The binder covered a patch of helices and loops on a protein kinase domain-containing protein from Cyclophyllidea. A long loop carrying methionine, proline, glutamate and phenylalanine ran through the patch, flanked by largely hydrophobic helical surfaces. The starting design was a three-helix minibinder of 65 residues.

Target sequence: MAAKVVPYYSSDEKEAVMNEVEIMCRLRHPRLIQLYDVFVQPDRITLIMELITGGELFERVIDDNFELDEATCEKFMRQILQGVEYIHSQHIVHLDLKPENILCLSRTGFKIKIIDFGLAREVTGGDLRVMFGTPEFVAPEVISFEPVTYATDMWSIGVVCYVL

Starting binder sequence: SSYSEAAAVFTVRYLVRQKLPGRRVSRRQLRELGRIFRYLFRQARSPEEFWREFDRALEEVLAEQ

All structures and changes in binding were predicted by computation, and none was checked by experiment. Each mutant was built on and compared with the reference, meaning the best design up to that point.

## Mutant 1: A7S

When A7S was modeled, the complex with the target was destabilized. A7, in binder helix 1, had packed against target E136 and F137, and with serine no reliable binding pose emerged. A hydroxyl may have been costly to bury where a methyl group had sufficed.

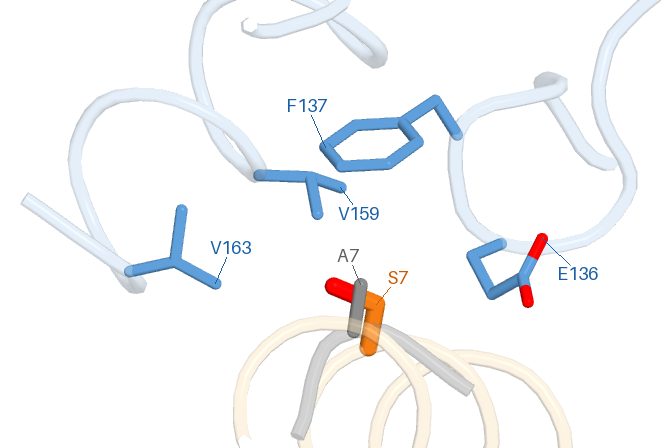
A7S near target E136, F137, V159 and V163, with the old side chain in gray, the new one in orange and target residues in blue. Here and below, any dashes link polar atoms that lie close in one sampled model; some don't hold up in repeat predictions, and the text doesn't count them.

## Mutant 2: A7T

As for A7T, the binder was predicted to end up binding worse. Alanine's packing on target E136 and F137 again gave way to an uncertain pose. Threonine shares serine's hydroxyl and adds a branch, so both results suggested a tight site suited to a small nonpolar residue.

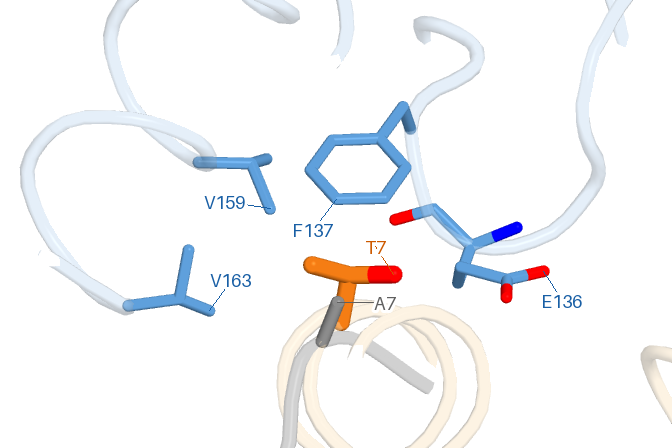
A7T laid onto the earlier design's pose, near target E136, F137, V159 and V163.

## Mutant 3: F10N

The predicted interface for F10N was likely about as good as that of the reference. F10, in helix 1, had lain against target W155, V159 and Y162, whereas asparagine reached only Y162. The full aromatic contact therefore seemed dispensable, though F10 stayed in the reference.

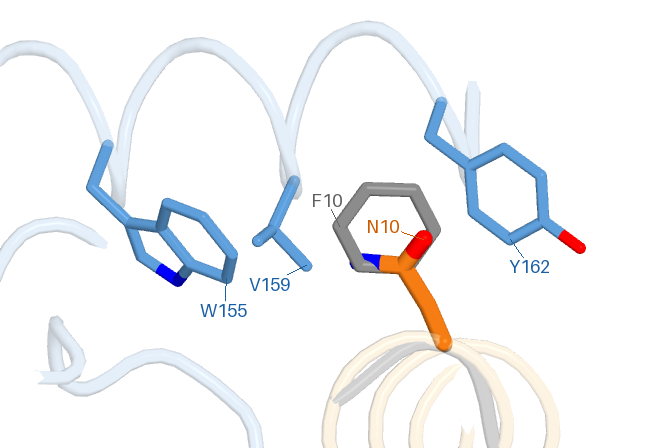
F10N beside target W155, V159 and Y162.

## Mutant 4: F10M

Modeling F10M gave a less stable complex. No dependable pose replaced the packing of F10 on target W155, V159 and Y162. Methionine preserves hydrophobic character better than the tolerated asparagine, and the contacts did not explain why it fared worse.

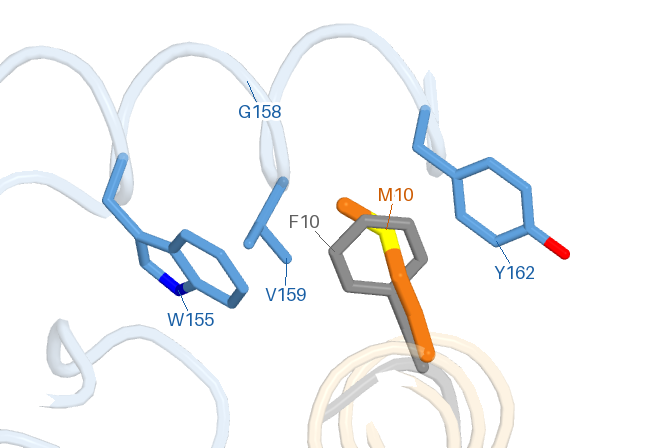
F10M beside target W155, G158, V159 and Y162.

## Mutant 5: Y14M

With Y14M, the binder was expected to bind about as well as before. Y14, in helix 1, had packed on target P140 and W155, and methionine kept only W155. Elsewhere, binder F10, F41 and P47 lost contact with target W155, M131 and F145 respectively, while binder P47 and W51 gained contacts with target S144. These shifts may have offset one another, and the substitution was not kept.

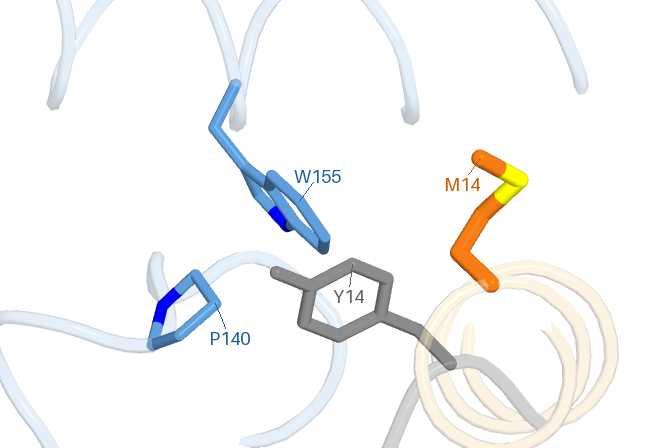
Y14M next to target P140 and W155.

## Mutant 6: A8I

The computed interface for A8I was likely worse than that of the reference. A8, in helix 1, had only grazed target E136, and the isoleucine mutant could not be placed with confidence. A bulky, branched side chain may have crowded the target loop.

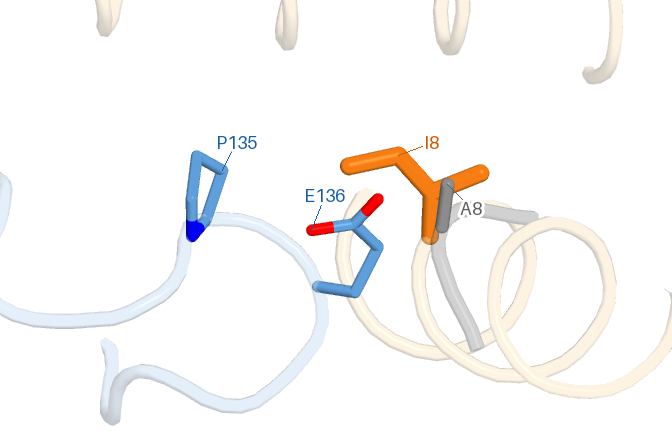
A8I near target P135 and E136.

## Mutant 7: T11H

When T11H was modeled, the complex was destabilized. T11, in helix 1, had hydrogen-bonded to the backbone of target E136, and histidine left the pose unresolved. Its rigid ring may have been unable to fit against the loop while presenting a donor at a useful angle.

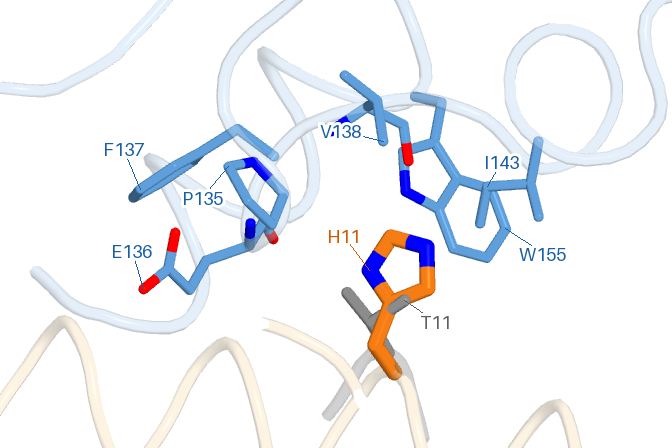
T11H among target P135, E136, F137, V138, I143 and W155.

## Mutant 8: P47S

As for P47S, the binder was predicted to bind far better. P47, in helix 3, had packed on target M131 and F145. Serine kept M131, exchanged F145 for S144 and formed a hydrogen bond to the backbone of target I143. Binder W51 also gained a hydrogen bond to target S144.

Proline has no hydrogen-bond donor, whereas serine offers both a backbone NH and a hydroxyl in little space. That plausibly let helix 3 anchor against the target backbone. P47S became the reference.

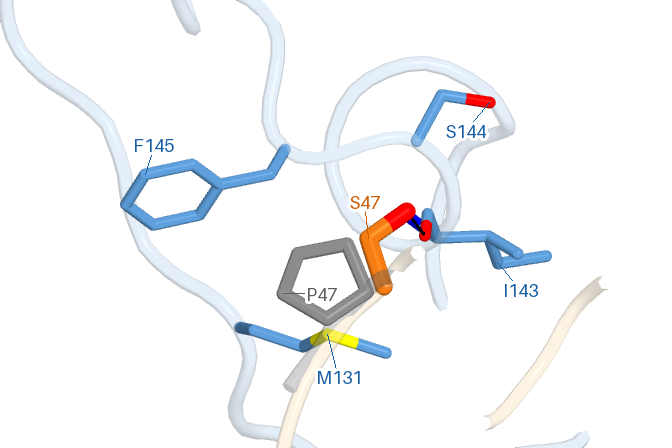
P47S beside target M131, I143, S144 and F145.

## Mutant 9: T11Q

The predicted interface for T11Q was likely better than that of the reference. Threonine's bond to the target E136 backbone was replaced by hydrogen bonds to the backbone of target P135 and V138 and to W155, along with packing on E136. Binder S4 lost its bond to target E136, and binder L15 its packing on target I143.

Glutamine's flexible arm ends in an amide that both donates and accepts, which probably let it bridge partners that threonine and histidine could not. T11Q was carried forward alongside P47S.

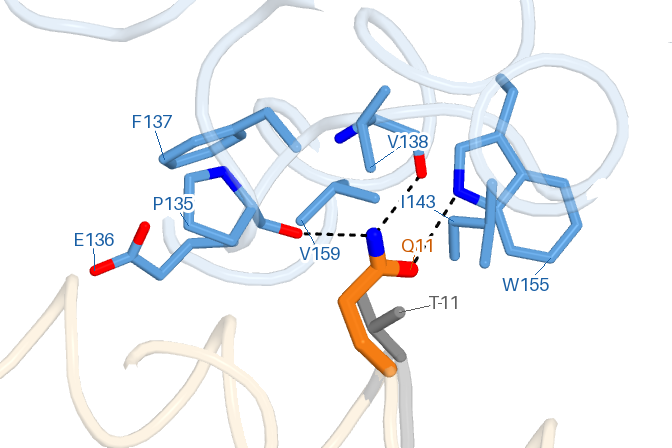
T11Q among target P135, E136, F137, V138, I143, W155 and V159.

## Mutant 10: Q43H

In the model, Q43H destabilized the complex. Neither residue at this helix 2 position made lasting contact with the target, and the only change was added packing of binder Q11 on target W155. The contacts did not account for the decline.

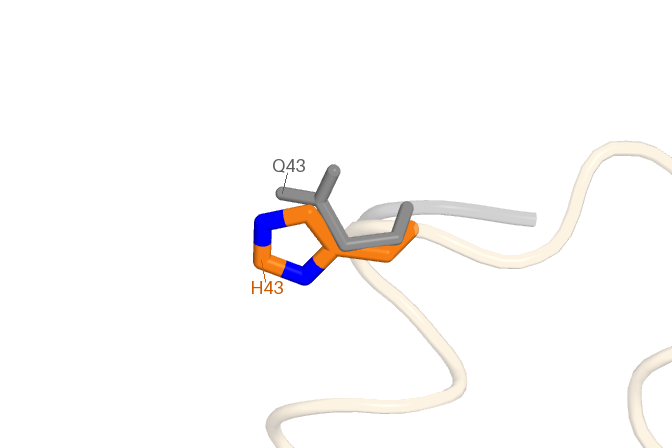
Q43H, with no target residue close enough to be drawn.

## Mutant 11: F41L

With F41L, the binder was expected to bind far worse. F41, in helix 2, had packed against target M131, F132, P135, V138 and I143, and leucine yielded no credible pose. Hydrophobicity alone seemed insufficient, as the broad, flat ring was probably needed to fill this hollow.

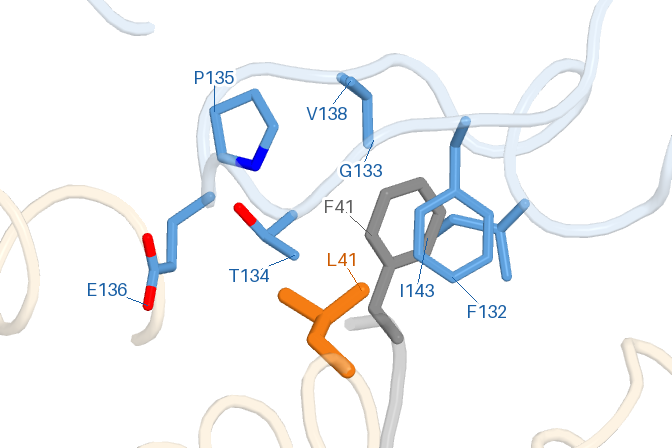
F41L against target F132, G133, T134, P135, E136, V138 and I143.

## Mutant 12: S47Y

The computed interface for S47Y was likely far worse than that of the reference. Serine had nestled against target M131 and S144 and bonded to the I143 backbone, but tyrosine gave no settled pose. Its hydroxyl sits beyond a large ring, which probably could not fit where proline and serine had.

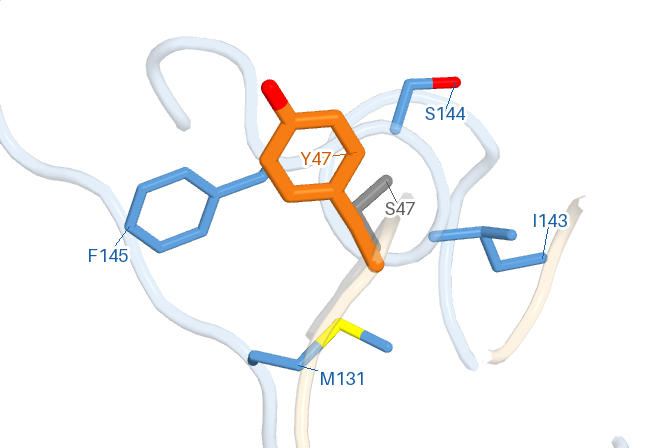
S47Y beside target M131, I143, S144 and F145.

## Mutant 13: Y3K/S4H/S47G

When Y3K/S4H/S47G was modeled, the complex was destabilized. In helix 1, Y3 had packed on target F58, P99 and V163. Lysine kept the first two and added salt bridges to target E56, E59 and E100. S4 had only brushed target E136, whereas histidine hydrogen-bonded to E100 and E136 and packed on both and on F137.

Glycine at binder position 47 lost serine's bond to the target I143 backbone and most of its packing. Binder Q11 and F41 gained packing on target W155 and V142 respectively, but Q11 lost its bond to target P135 and binder Y14 slipped off target P140. Losing the serine may have outweighed the new polar contacts, although no substitution was tested alone.

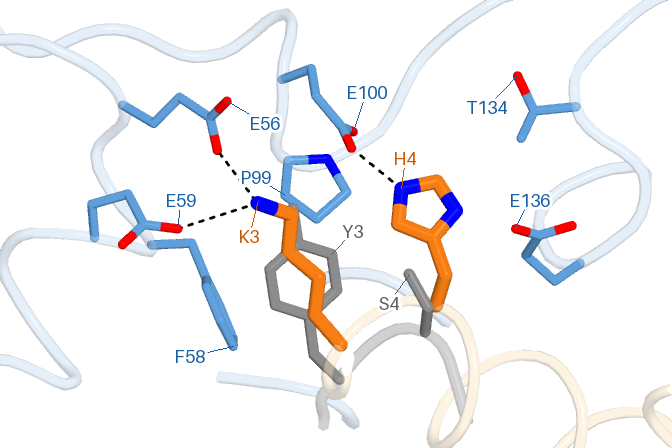
Y3K and S4H near target E56, F58, E59, P99, E100, T134 and E136.

## Mutant 14: A8E/F10I/S46I

As for A8E/F10I/S46I, the binder was predicted to bind far worse, and its pose was uncertain. In the reference, A8 had skimmed target E136, F10 had packed on target V159 and Y162, and S46, in a binder loop, had lightly touched target M131. A glutamate beside target E136 could have brought repulsion and crowding, but either isoleucine might also have contributed.

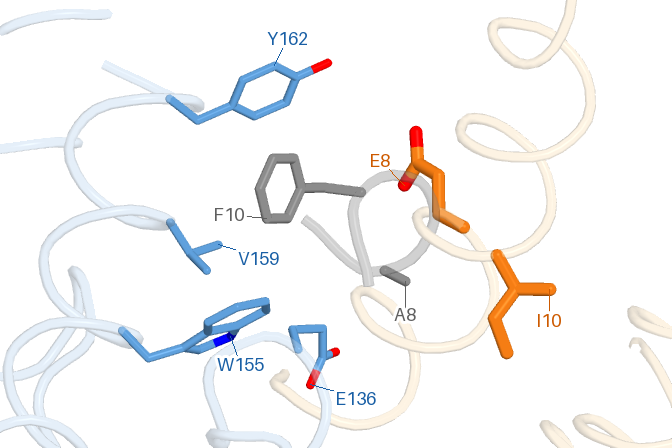
F10I and A8E laid onto the earlier design's pose, near target E136, W155, V159 and Y162.

## Mutant 15: A6S

The predicted interface for A6S was likely equal to that of the reference. Both alanine and serine at this helix 1 position made only glancing contact with target Y162 and V163. Unlike neighboring position 7, the site seemed open enough to accept a hydroxyl. The reference was unchanged.

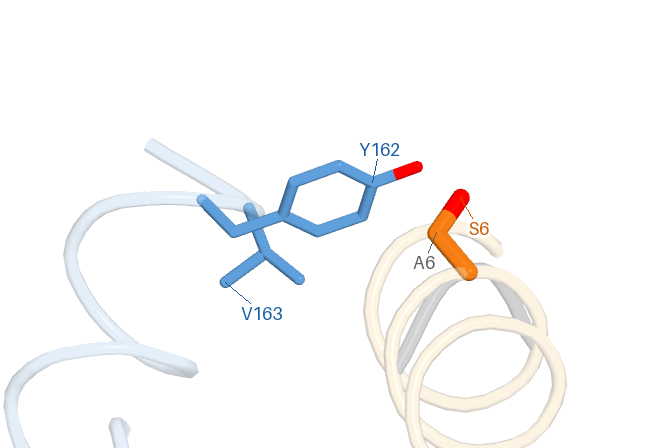
A6S near target Y162 and V163.

## Mutant 16: S4Y/A6R/F37Y

Modeling S4Y/A6R/F37Y gave a more stable complex. Where S4 had scarcely reached target E136, tyrosine packed on target E100, T134, E136 and F137 and hydrogen-bonded to E100. Arginine turned the faint contact of A6 into packing on target V163 and a bond to its backbone. V163 lies next to the end of the modeled chain, so that contact might differ in a longer protein.

In helix 2, Y37 kept phenylalanine's packing on target P135 and I143 and added a bond to the P135 backbone. Binder L15 regained target I143, while binder R38 lost its packing on target P135. Each new side chain paired packing with a hydrogen bond, which plausibly helped, but their shares could not be separated. All three entered the reference.

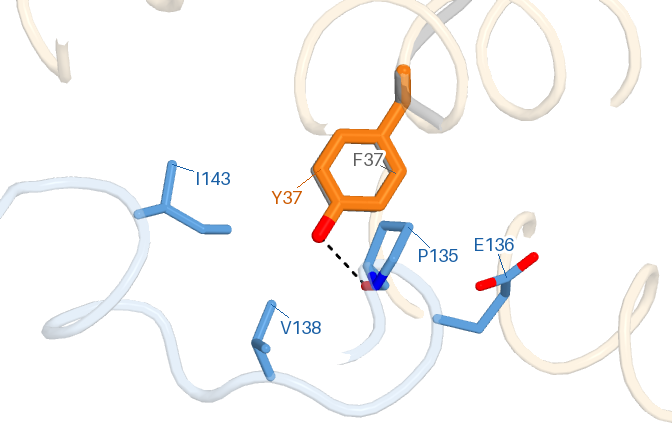
F37Y beside target P135, E136, V138 and I143.

## Mutant 17: Q11D

With Q11D, the binder was expected to bind far worse. Aspartate still packed on target E136 but lost glutamine's hydrogen bonds to target P135, V138 and W155. Binder R6, L15 and F41 lost packing on target V163, I143 and M131 respectively, though F41 picked up target G133 and binder S47 bonded to the target S144 backbone.

Aspartate is shorter, cannot donate to backbone carbonyls and brings a negative charge close to target E136. All three features probably counted against it.

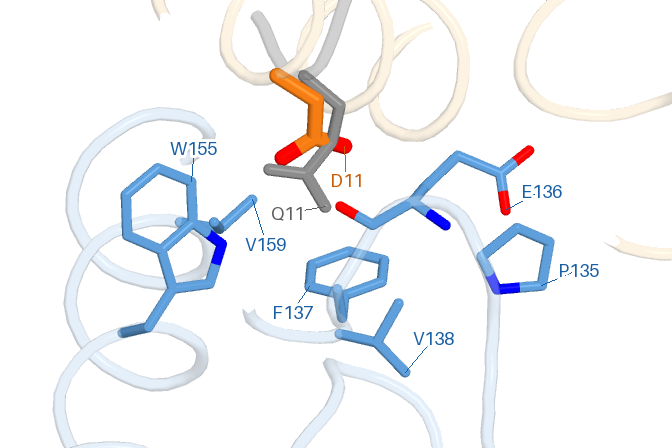
Q11D among target P135, E136, F137, V138, W155 and V159.

## Mutant 18: R6L/A7N/Y14H

The computed interface for R6L/A7N/Y14H was likely far worse than that of the reference, with no trustworthy pose. R6 had bonded to and packed on target V163, A7 had rested on target E136 and F137, and Y14 on target P140 and W155. Leucine's side chain cannot hydrogen-bond, and histidine offers less nonpolar surface than tyrosine. A7N was a suspect given the earlier results at position 7, but its effect was not isolated.

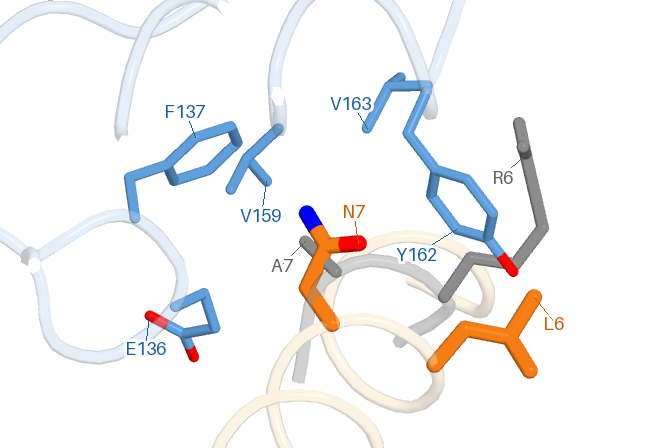
A7N and R6L near target E136, F137, V159, Y162 and V163.

## Mutant 19: A63R

When A63R was modeled, the stability of the complex was essentially unaffected. Neither residue at this position, near the end of helix 3, held a steady contact with the target, which fitted the neutral result. Binder R38 regained packing on target P135, but the substitution was not kept.

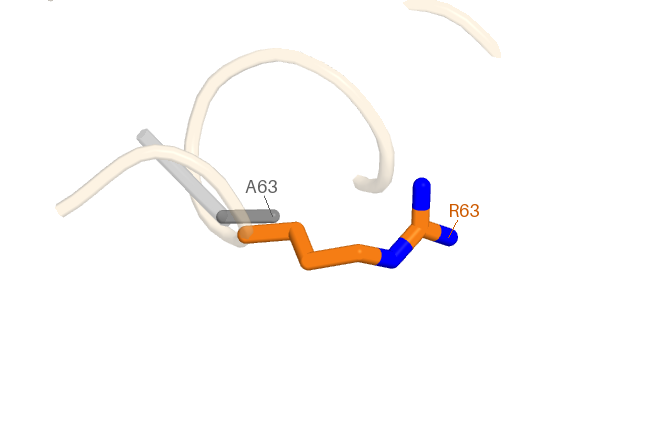
A63R, with no target residue near enough to be shown.

## Final design and the target's preferences

The best design was mutant 16, which carried S4Y/A6R/T11Q/F37Y/P47S. It was predicted to bind far better than the starting design, with a confidently modeled interface.

Final binder sequence: SSYYERAAVFQVRYLVRQKLPGRRVSRRQLRELGRIYRYLFRQARSSEEFWREFDRALEEVLAEQ

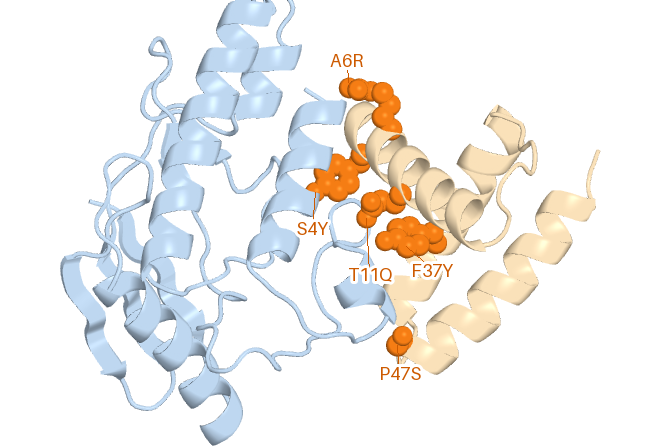
The whole final complex, with the target in pale blue, the binder in pale orange and the side chains that differ from the start as orange spheres.

The predictions favored a binder that combined close hydrophobic packing with hydrogen bonds to the target backbone. The clearest preferences were phenylalanine at binder position 41, against the target surface from M131 to I143; a small donor, serine, at 47, by the target I143 backbone; a long neutral amide, glutamine, at 11, linking target P135, V138 and W155; and alanine at 7, against target E136 and F137.

Y4, R6 and Y37 were favored as a group, each offering both packing and a hydrogen bond. Binder R38 and R42 formed salt bridges with target E136, and binder L15, F50 and W51 packed on target I143, but these residues were never varied. Binder positions 10 and 14 each tolerated a smaller replacement, though not predictably by hydrophobicity.

The predictions disfavored larger polar residues at binder position 7, added bulk at 8 or 47, aspartate or histidine at 11, and leucine at 41. Extra salt bridges did not guarantee a better predicted interface, and the substitutions tried away from the target surface brought no gain.